Mutating a minibinder against a Legionella acetyltransferase

The binder covers a surface where helices, strands and loops meet, mixing aromatic and aliphatic side chains with charged groups and exposed backbone. That surface belongs to the [ribosomal protein bS18]-alanine N-acetyltransferase of Legionella geestiana. All structures here are computed, as is every verdict on whether binding rises, falls or holds steady; nothing is measured.

Target sequence: MITRVRAMQFSDVDAVYAIECAAHRAPWSRDILHDCVLVGYDCRVLAQSAEDKSEHSTVIGYLIARYTQEGSAHILNVCIAPDFQGKGYGQRFLKHFLKTLKRPGMKEIILEVRPTNPTAIHIYEKLGFTQAEVKEGYYNDVQGIEDALLLKKVL

Starting binder, 65 residues: MVNLKFLKFFLKAERIVMKEYKKLVKEFKKQGKDPETDPEFEKKYEEIQEKFYEFLKKFNQGFDF

Co-folded model of the target and the binder:
Amino acid sequence: MITRVRAMQFSDVDAVYAIECAAHRAPWSRDILHDCVLVGYDCRVLAQSAEDKSEHSTVIGYLIARYTQEGSAHILNVCIAPDFQGKGYGQRFLKHFLKTLKRPGMKEIILEVRPTNPTAIHIYEKLGFTQAEVKEGYYNDVQGIEDALLLKKVL
Amino acid sequence: MVNLKFLKFFLKAERIVMKEYKKLVKEFKKQGKDPETDPEFEKKYEEIQEKFYEFLKKFNQGFDF
């Protein structure tokens, strides 16, 4: 079995949506995932296959980012399917993204994360992200209001 | 993960810019002009991008959506 990072296609959206629903308490809609591909954001999948059977790959993770006019690469969402978590895939996928940005000359990479997600925070810190700010009340869903930590990696 | 209200706002703006870009390309090709080399195309596309930037500027000044 091998894992590869590749561009997300429209045909991947259903598999990505299934992962999003399984992993998050307030999942993005299928339409939002589709629109991210449509508008040309940096949308990638982590796909697993047998060595000679890449056409039969399984999506096990995804990452969506945009590049701002201010010189930030903004990771909007990143996720590994629950059955594949805790095995180093998330760190390797993020590390690959950091080495292969689609725009040269970016000043920083930024993302938001819930303070109640210490596993994700630990991975980001290992990759050189530091806390830049607390965004008060950033998340507002049916289970209430929660702050976000804005994490930043200076390039 | 980014806030969903913010994301929906950006996606709406991105779709508007993309629609206007495609319309402008069609108009110039209809006139026998090459959008990649015509300076009038570049000027009009910059106007579309400026409208998008002004829309984002209002968001950065604390507009709620």

The binder begins with a short loop that lies against target W28, L76 and Y138. Its first helix runs across target I32, D35, C36, V39 and Y41, and a second helix and a short tail follow. Each variant is made from, and compared with, the best design so far, called the baseline. Mutations always refer to the binder.

Variant 1. V2Y and L7F enlarge two hydrophobic residues. Binder V2 packs against target W28 and L76 and shares a backbone hydrogen bond with L76, while L7, in the first helix, touches target W28 and I32. The pair is predicted to impair binding and is dropped. No reliable pose emerges. Aromatic rings may be too bulky around W28, though either mutation could be responsible.

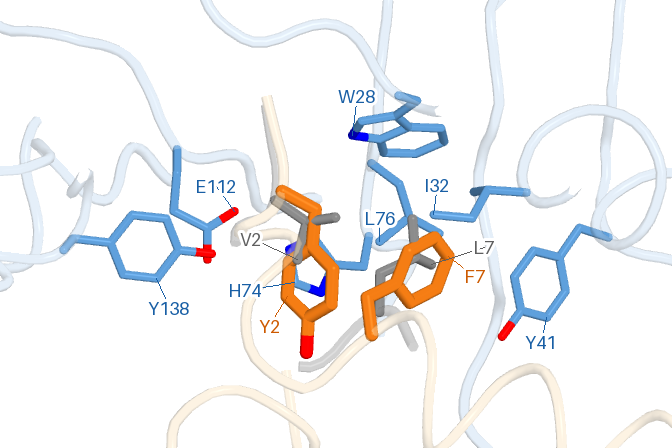
V2Y and L7F near target W28, I32 and L76, with old side chains in gray, new ones in orange and target residues in blue. Each close-up shows one of several predicted models, with close polar atoms joined by dashes; the text follows the consensus of the predictions, so the two can differ.

Variant 2. N3L replaces a loop asparagine that packs on target Y138 and hydrogen-bonds with it, and Y53G removes a second-helix tyrosine that grazes target Q69 and E70. Predicted binding is reduced, so the baseline stands. The binder cannot be placed with confidence. Leucine cannot make asparagine's side-chain hydrogen bond, and glycine tends to loosen helices; both are plausible costs.

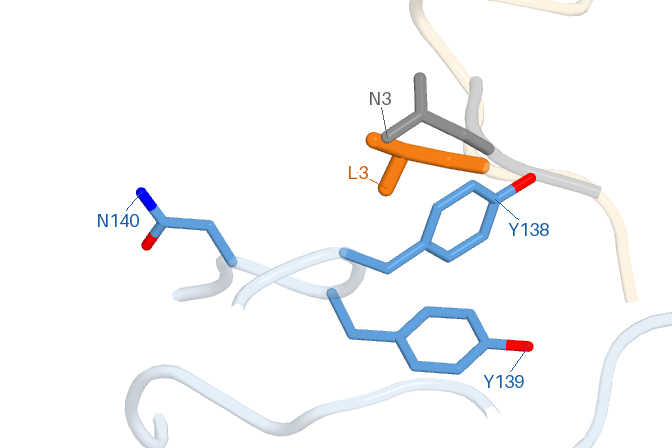
N3L beside target Y138, Y139 and N140.

Variant 3. L11Y and E14R alter the first helix, where L11 nestles among target I32, D35, C36, V39 and Y41, and E14 rests on V39 and Y41. The combination is predicted to be neutral and is not adopted. The binder takes a different pose, with Y11 only brushing target D31, and R14 lying against D31 and forming a salt bridge with D35. A similar outcome therefore need not mean a similar interface.

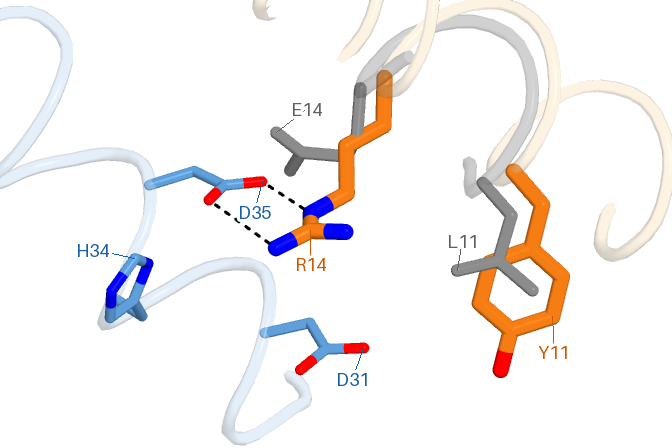
E14R and L11Y with target D31, H34 and D35, the old binder overlaid on the new pose.

Variant 4. F10Y adds a hydroxyl to a first-helix ring that lies against target R66, and K57R changes a second-helix lysine with no lasting target contact. Together they are predicted to improve binding, and both enter the baseline. Y10 still packs on R66, R57 just reaches target E70, and binder Y53 settles onto target Q69. Tyrosine may suit the polar surroundings of an arginine, but the two effects cannot be separated.

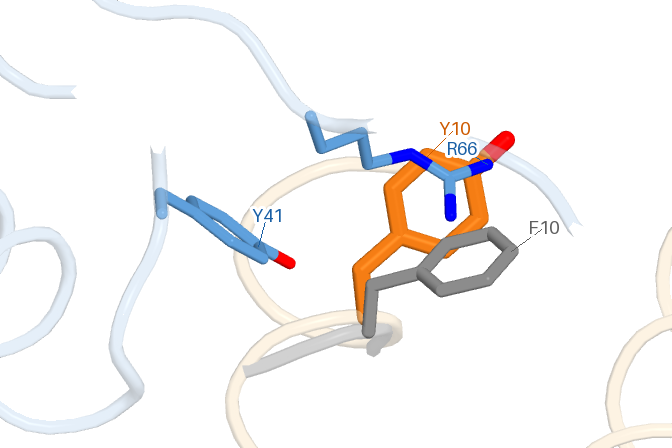
F10Y with target Y41 and R66.

Variant 5. E14A trims the glutamate resting on target V39 and Y41, while F65Y changes the last residue, which has no steady contact. This variant is predicted to strengthen binding and becomes the baseline. A14 stays on V39, Y65 packs on target K135 and Y138, and Y10 gains target L76, although binder M18 loses a contact with V39. Removing a charge from a hydrophobic patch could help, as could anchoring the tail.

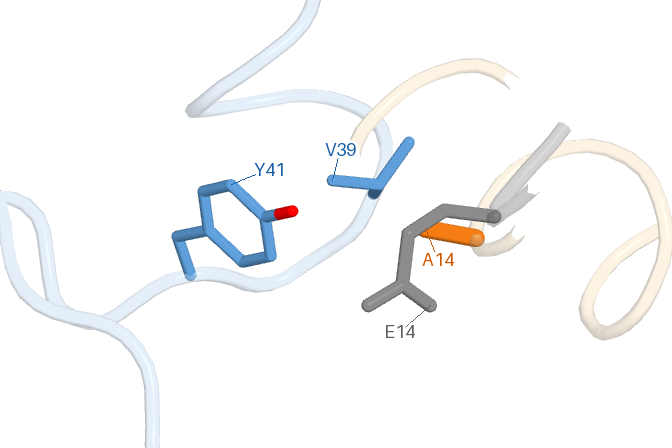
E14A beside target V39 and Y41.

Variant 6. M18H puts histidine in place of a first-helix methionine that touches target L38. The mutation is predicted to be deleterious and is discarded. H18 also touches L38, so the contacts alone do not explain the result. A flexible, nonpolar side chain may simply match leucine better than a polar ring does.

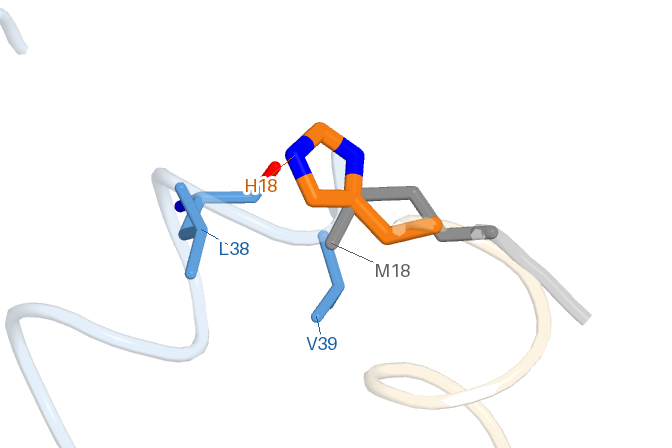
M18H near target L38 and V39.

Variant 7. N60E introduces a negative charge in the second helix, where asparagine makes only glancing contact with target R66. Predicted binding is improved, and the mutation is kept. E60 forms a salt bridge with R66. Since nothing else is mutated, the gain belongs to this glutamate, probably because it is longer and complements the arginine's charge.

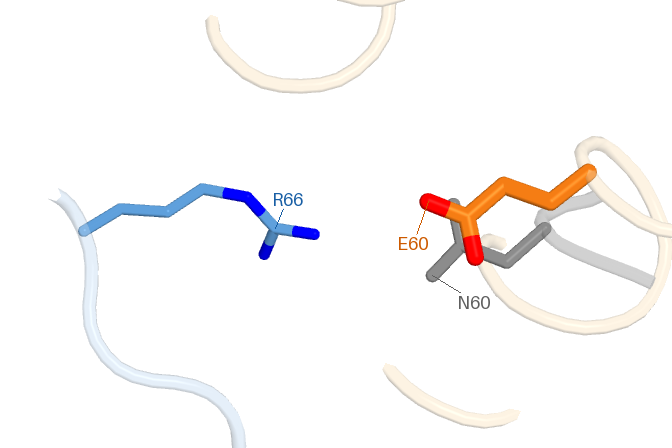
N60E with target R66.

Variant 8. M1F changes the first residue, which packs against target H24, W28 and N77 and makes backbone hydrogen bonds to target E112 and Y139. The substitution is predicted to weaken binding, so methionine stays. F1 keeps those hydrogen bonds and still touches H24 and N77, but trades packing on W28 for Y139. A rigid ring likely follows this pocket's shape less well.

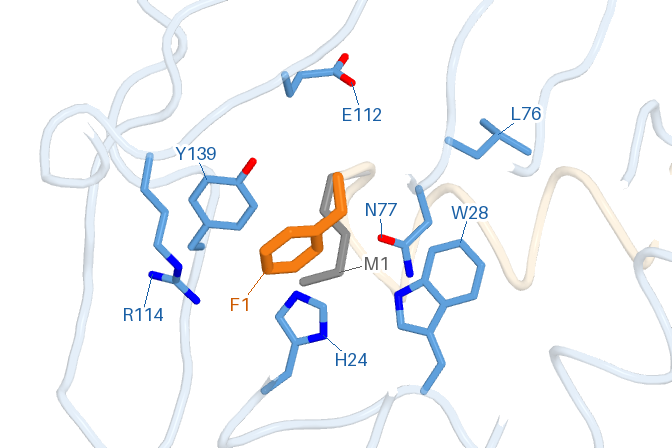
M1F among target H24, W28, N77, E112 and Y139.

Variant 9. E50M and Y53D both lie in the second helix, where E50 has no persistent contact and Y53 leans on target Q69. The pair is predicted to be beneficial and is carried forward. M50 packs on Q69. D53 forms a salt bridge with target R66, touches T68 and Q69, and hydrogen-bonds to the Q69 backbone, though it sits near the like-charged target E70. Binder E60 gives up its bridge to R66, while Q49 gains a hydrogen bond to Q69, Y10 reaches target H74 and M18 regains V39. The second helix seems better anchored, but neither mutation can claim sole credit.

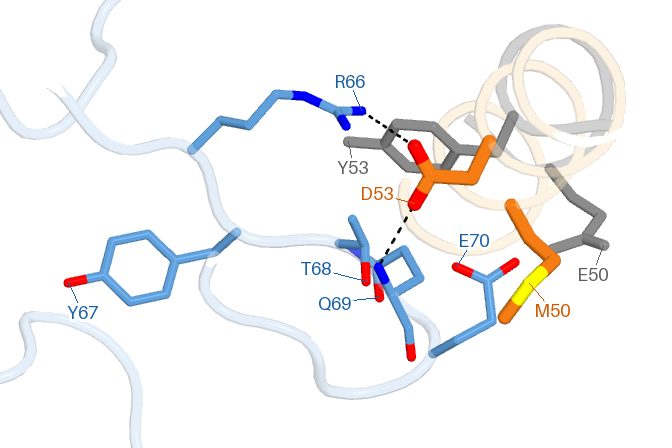
Y53D and E50M alongside target R66, T68, Q69 and E70.

Variant 10. V2E and L7K place charges at two positions that pack on target W28, with V2 also touching target L76 and L7 touching I32. Predicted binding is sharply reduced, and neither is retained. The model finds no dependable pose. Burying a charge against a hydrophobic surface means stripping away its water, a likely penalty at either position.

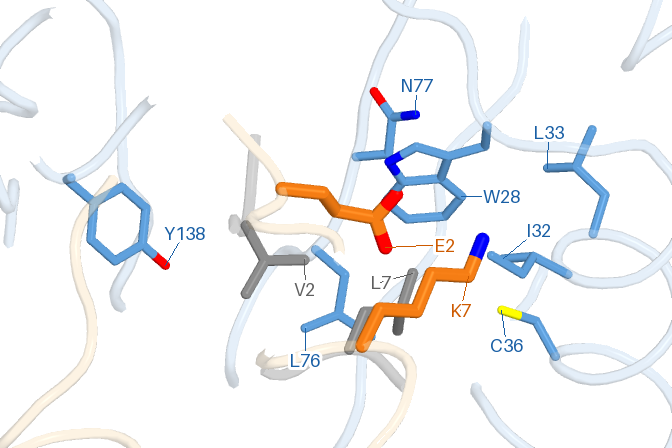
V2E and L7K near target W28, I32 and L76, the variant overlaid on the earlier design's pose.

Variant 11. M18H is tested on the current baseline, in which the methionine contacts target V39. It is predicted to impair binding here too and is set aside. H18 only skims target L38, and binder L11 loses its contact with V39. The same result in two backgrounds suggests that this hydrophobic edge prefers methionine to histidine.

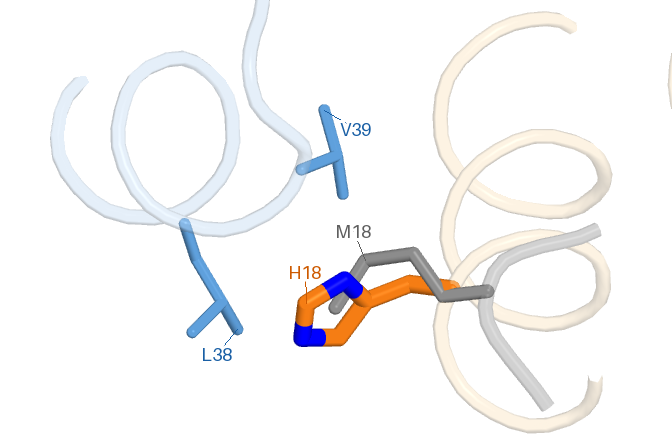
M18H with target L38 and V39.

Variant 12. L4K and F6L change the start of the first helix, where L4 packs on target W28 and I32, and F6 on target Y138. These mutations are predicted to strengthen binding, and both join the baseline. K4 preserves the packing and adds hydrogen bonds to the backbone of target A26 and P27, while L6 has little contact with Y138. Lysine's hydrocarbon stem can stand in for leucine while its amine finds backbone carbonyls, a plausible benefit, although F6L may also contribute.

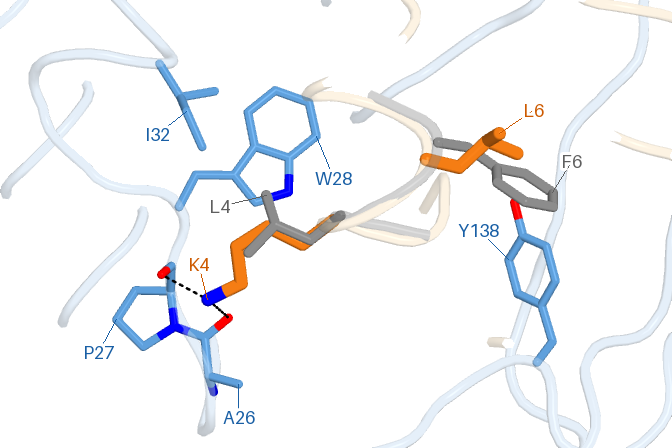
L4K and F6L with target A26, P27, W28, I32 and Y138.

Variant 13. Y10H and L11I alter neighbors in the first helix. Y10 packs on target R66, H74 and L76 and hydrogen-bonds through its backbone to target Y41; L11 touches target D35, C36 and Y41. The pair is predicted to be deleterious and is rejected. H10 keeps the bond to Y41 and adds one to R66 but loses the packing, and I11 retains only D35. Binder V2 also shifts, swapping its packing on target W28 for a backbone hydrogen bond and touching H74. The new hydrogen bonds apparently fail to repay the lost packing.

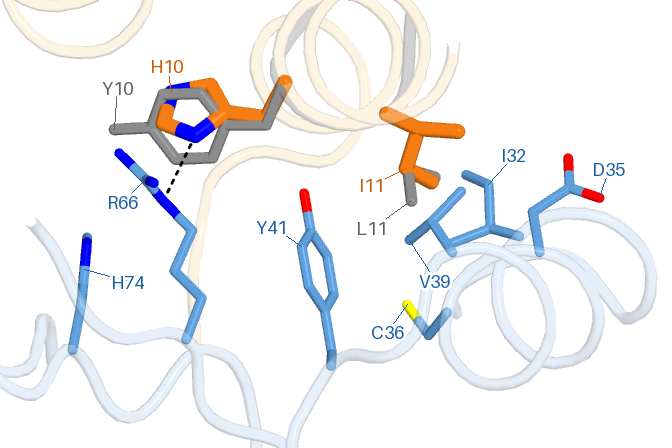
L11I and Y10H with target D35, C36, Y41, R66 and H74.

Variant 14. Y10N and L11F revisit those positions, shrinking the ring that covers target R66, H74 and L76 and enlarging the leucine against target D35, C36 and Y41. This is predicted to weaken binding greatly, leaving the baseline as it is. No trustworthy pose results. Asparagine probably covers too little surface, and phenylalanine may not fit where leucine does.

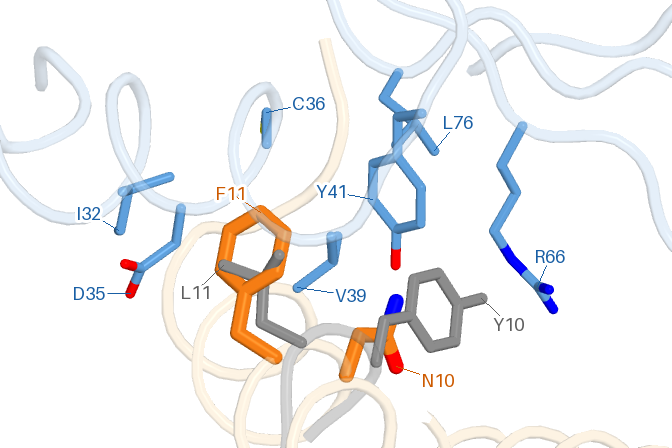
L11F and Y10N near target D35, C36, Y41, R66 and L76.

Variant 15. V2N makes the valine against target W28 and L76 polar, and R57M removes a charge that lies at the edge of contact with target E70. The variant is predicted to impair binding severely and is abandoned. Its placement on the target is uncertain. Valine's closer contacts make V2N the likelier cause, though every replacement of V2 so far has come with a second mutation.

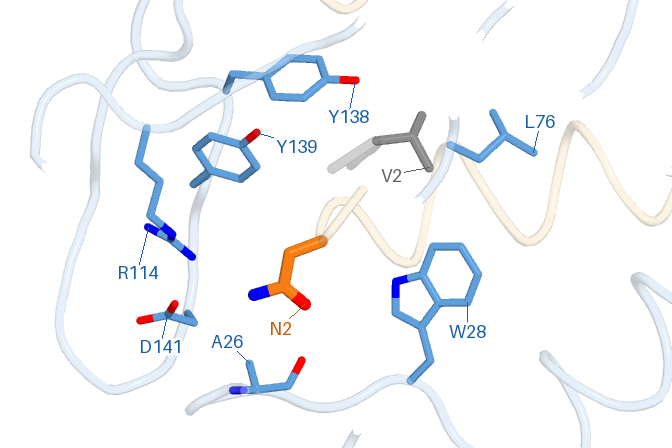
V2N near target W28, L76 and Y138, the variant overlaid on the earlier design's pose.

Variant 16. N3K replaces the asparagine hydrogen-bonded to target Y138, and R15P replaces the first-helix arginine that forms a salt bridge with target D35. The pair is predicted to be strongly deleterious and goes no further. No convincing complex is obtained. Proline removes the charge and tends to break helices, while lysine is unlikely to reproduce asparagine's hydrogen-bonding geometry.

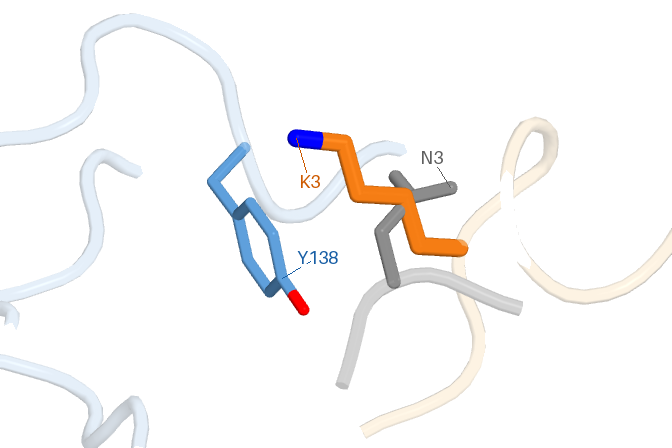
N3K beside target Y138.

Variant 17. L11F is paired with E60F. L11 packs on target D35, C36 and Y41, and E60 now forms a salt bridge with target K135 while lying near the like-charged E112. Predicted binding is greatly reduced, so the baseline holds. The pose cannot be assigned reliably. Losing the bridge may matter, and no variant with a ring at position 11 has shown the original pose, which hints at limited room there.

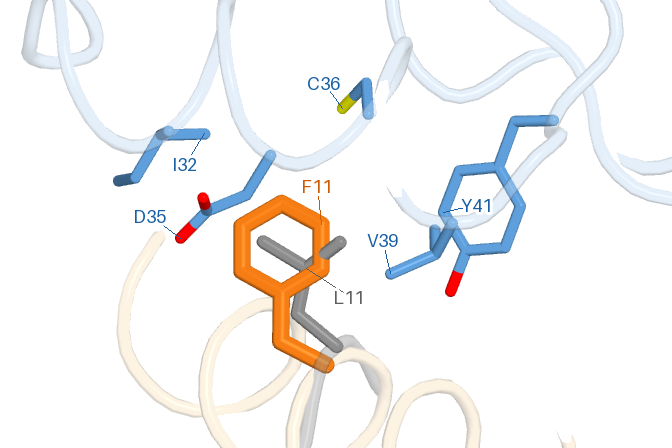
L11F among target I32, D35, C36, V39 and Y41.

Variant 18. D64G removes a tail side chain that has no stable contact with the target. It is predicted to weaken binding and is not kept. G64 makes no steady contact either, but its neighbor Y65 loses its packing on target G137. Glycine may leave the tail too flexible to hold that tyrosine in place.

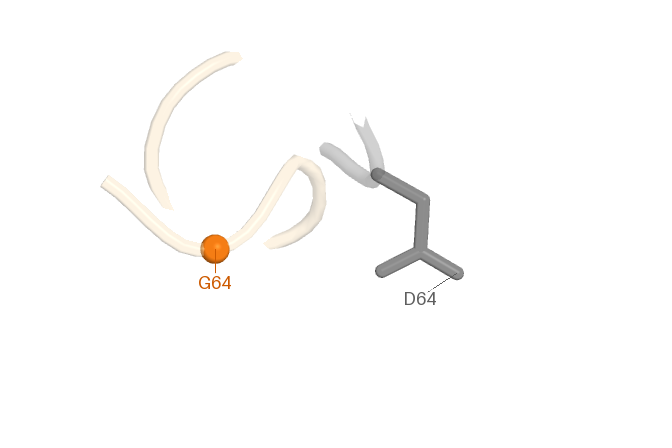
D64G, with the old binder overlaid on the new pose and no target residue near enough to draw.

The best design overall is variant 12, which carries L4K, F6L, F10Y, E14A, E50M, Y53D, K57R, N60E and F65Y. Its interface is modelled with confidence, and its predicted binding is much better than that of the starting design.

Final binder: MVNKKLLKFYLKAARIVMKEYKKLVKEFKKQGKDPETDPEFEKKYEEIQMKFDEFLRKFEQGFDY

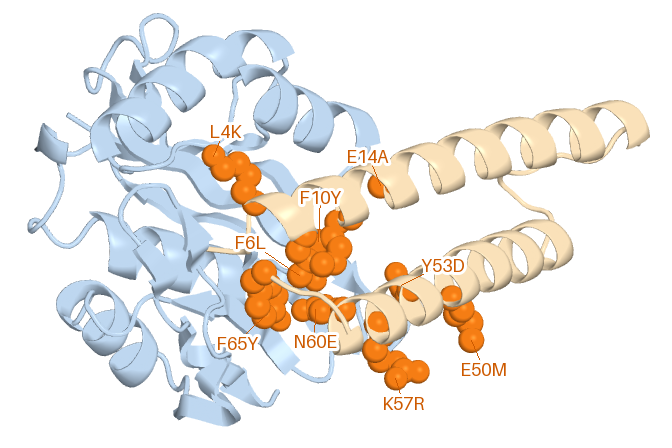
The whole final complex, with the target in pale blue, the binder in pale orange and side chains that differ from the start as orange spheres.

The predictions favor a closely fitted nonpolar center on this target. Binder M1, V2 and L7 gather around target W28, where flexible methionine and modest aliphatic side chains appear best. L11, a small A14 and a nonpolar M18 cover the patch around target C36, V39 and Y41, and tyrosine at position 10 spans target R66, H74 and L76.

Around that center, the predictions favor polar groups with specific partners: binder N3 with target Y138, K4 with the backbone of A26 and P27, R15 with D35, and the acids D53 and E60 with R66 and K135. Binder M50 adds packing on target Q69, and Y65 on G137 and Y138.

They disfavor aromatic rings at binder positions 1, 2, 7 and 11, polar or charged side chains at 2 and 7, smaller polar residues at 10, histidine at 18, proline within the first helix and glycine at 64. The evidence is most direct for positions 1, 18, 60 and 64, which are mutated alone; the other preferences are inferred from paired mutations and modelled contacts.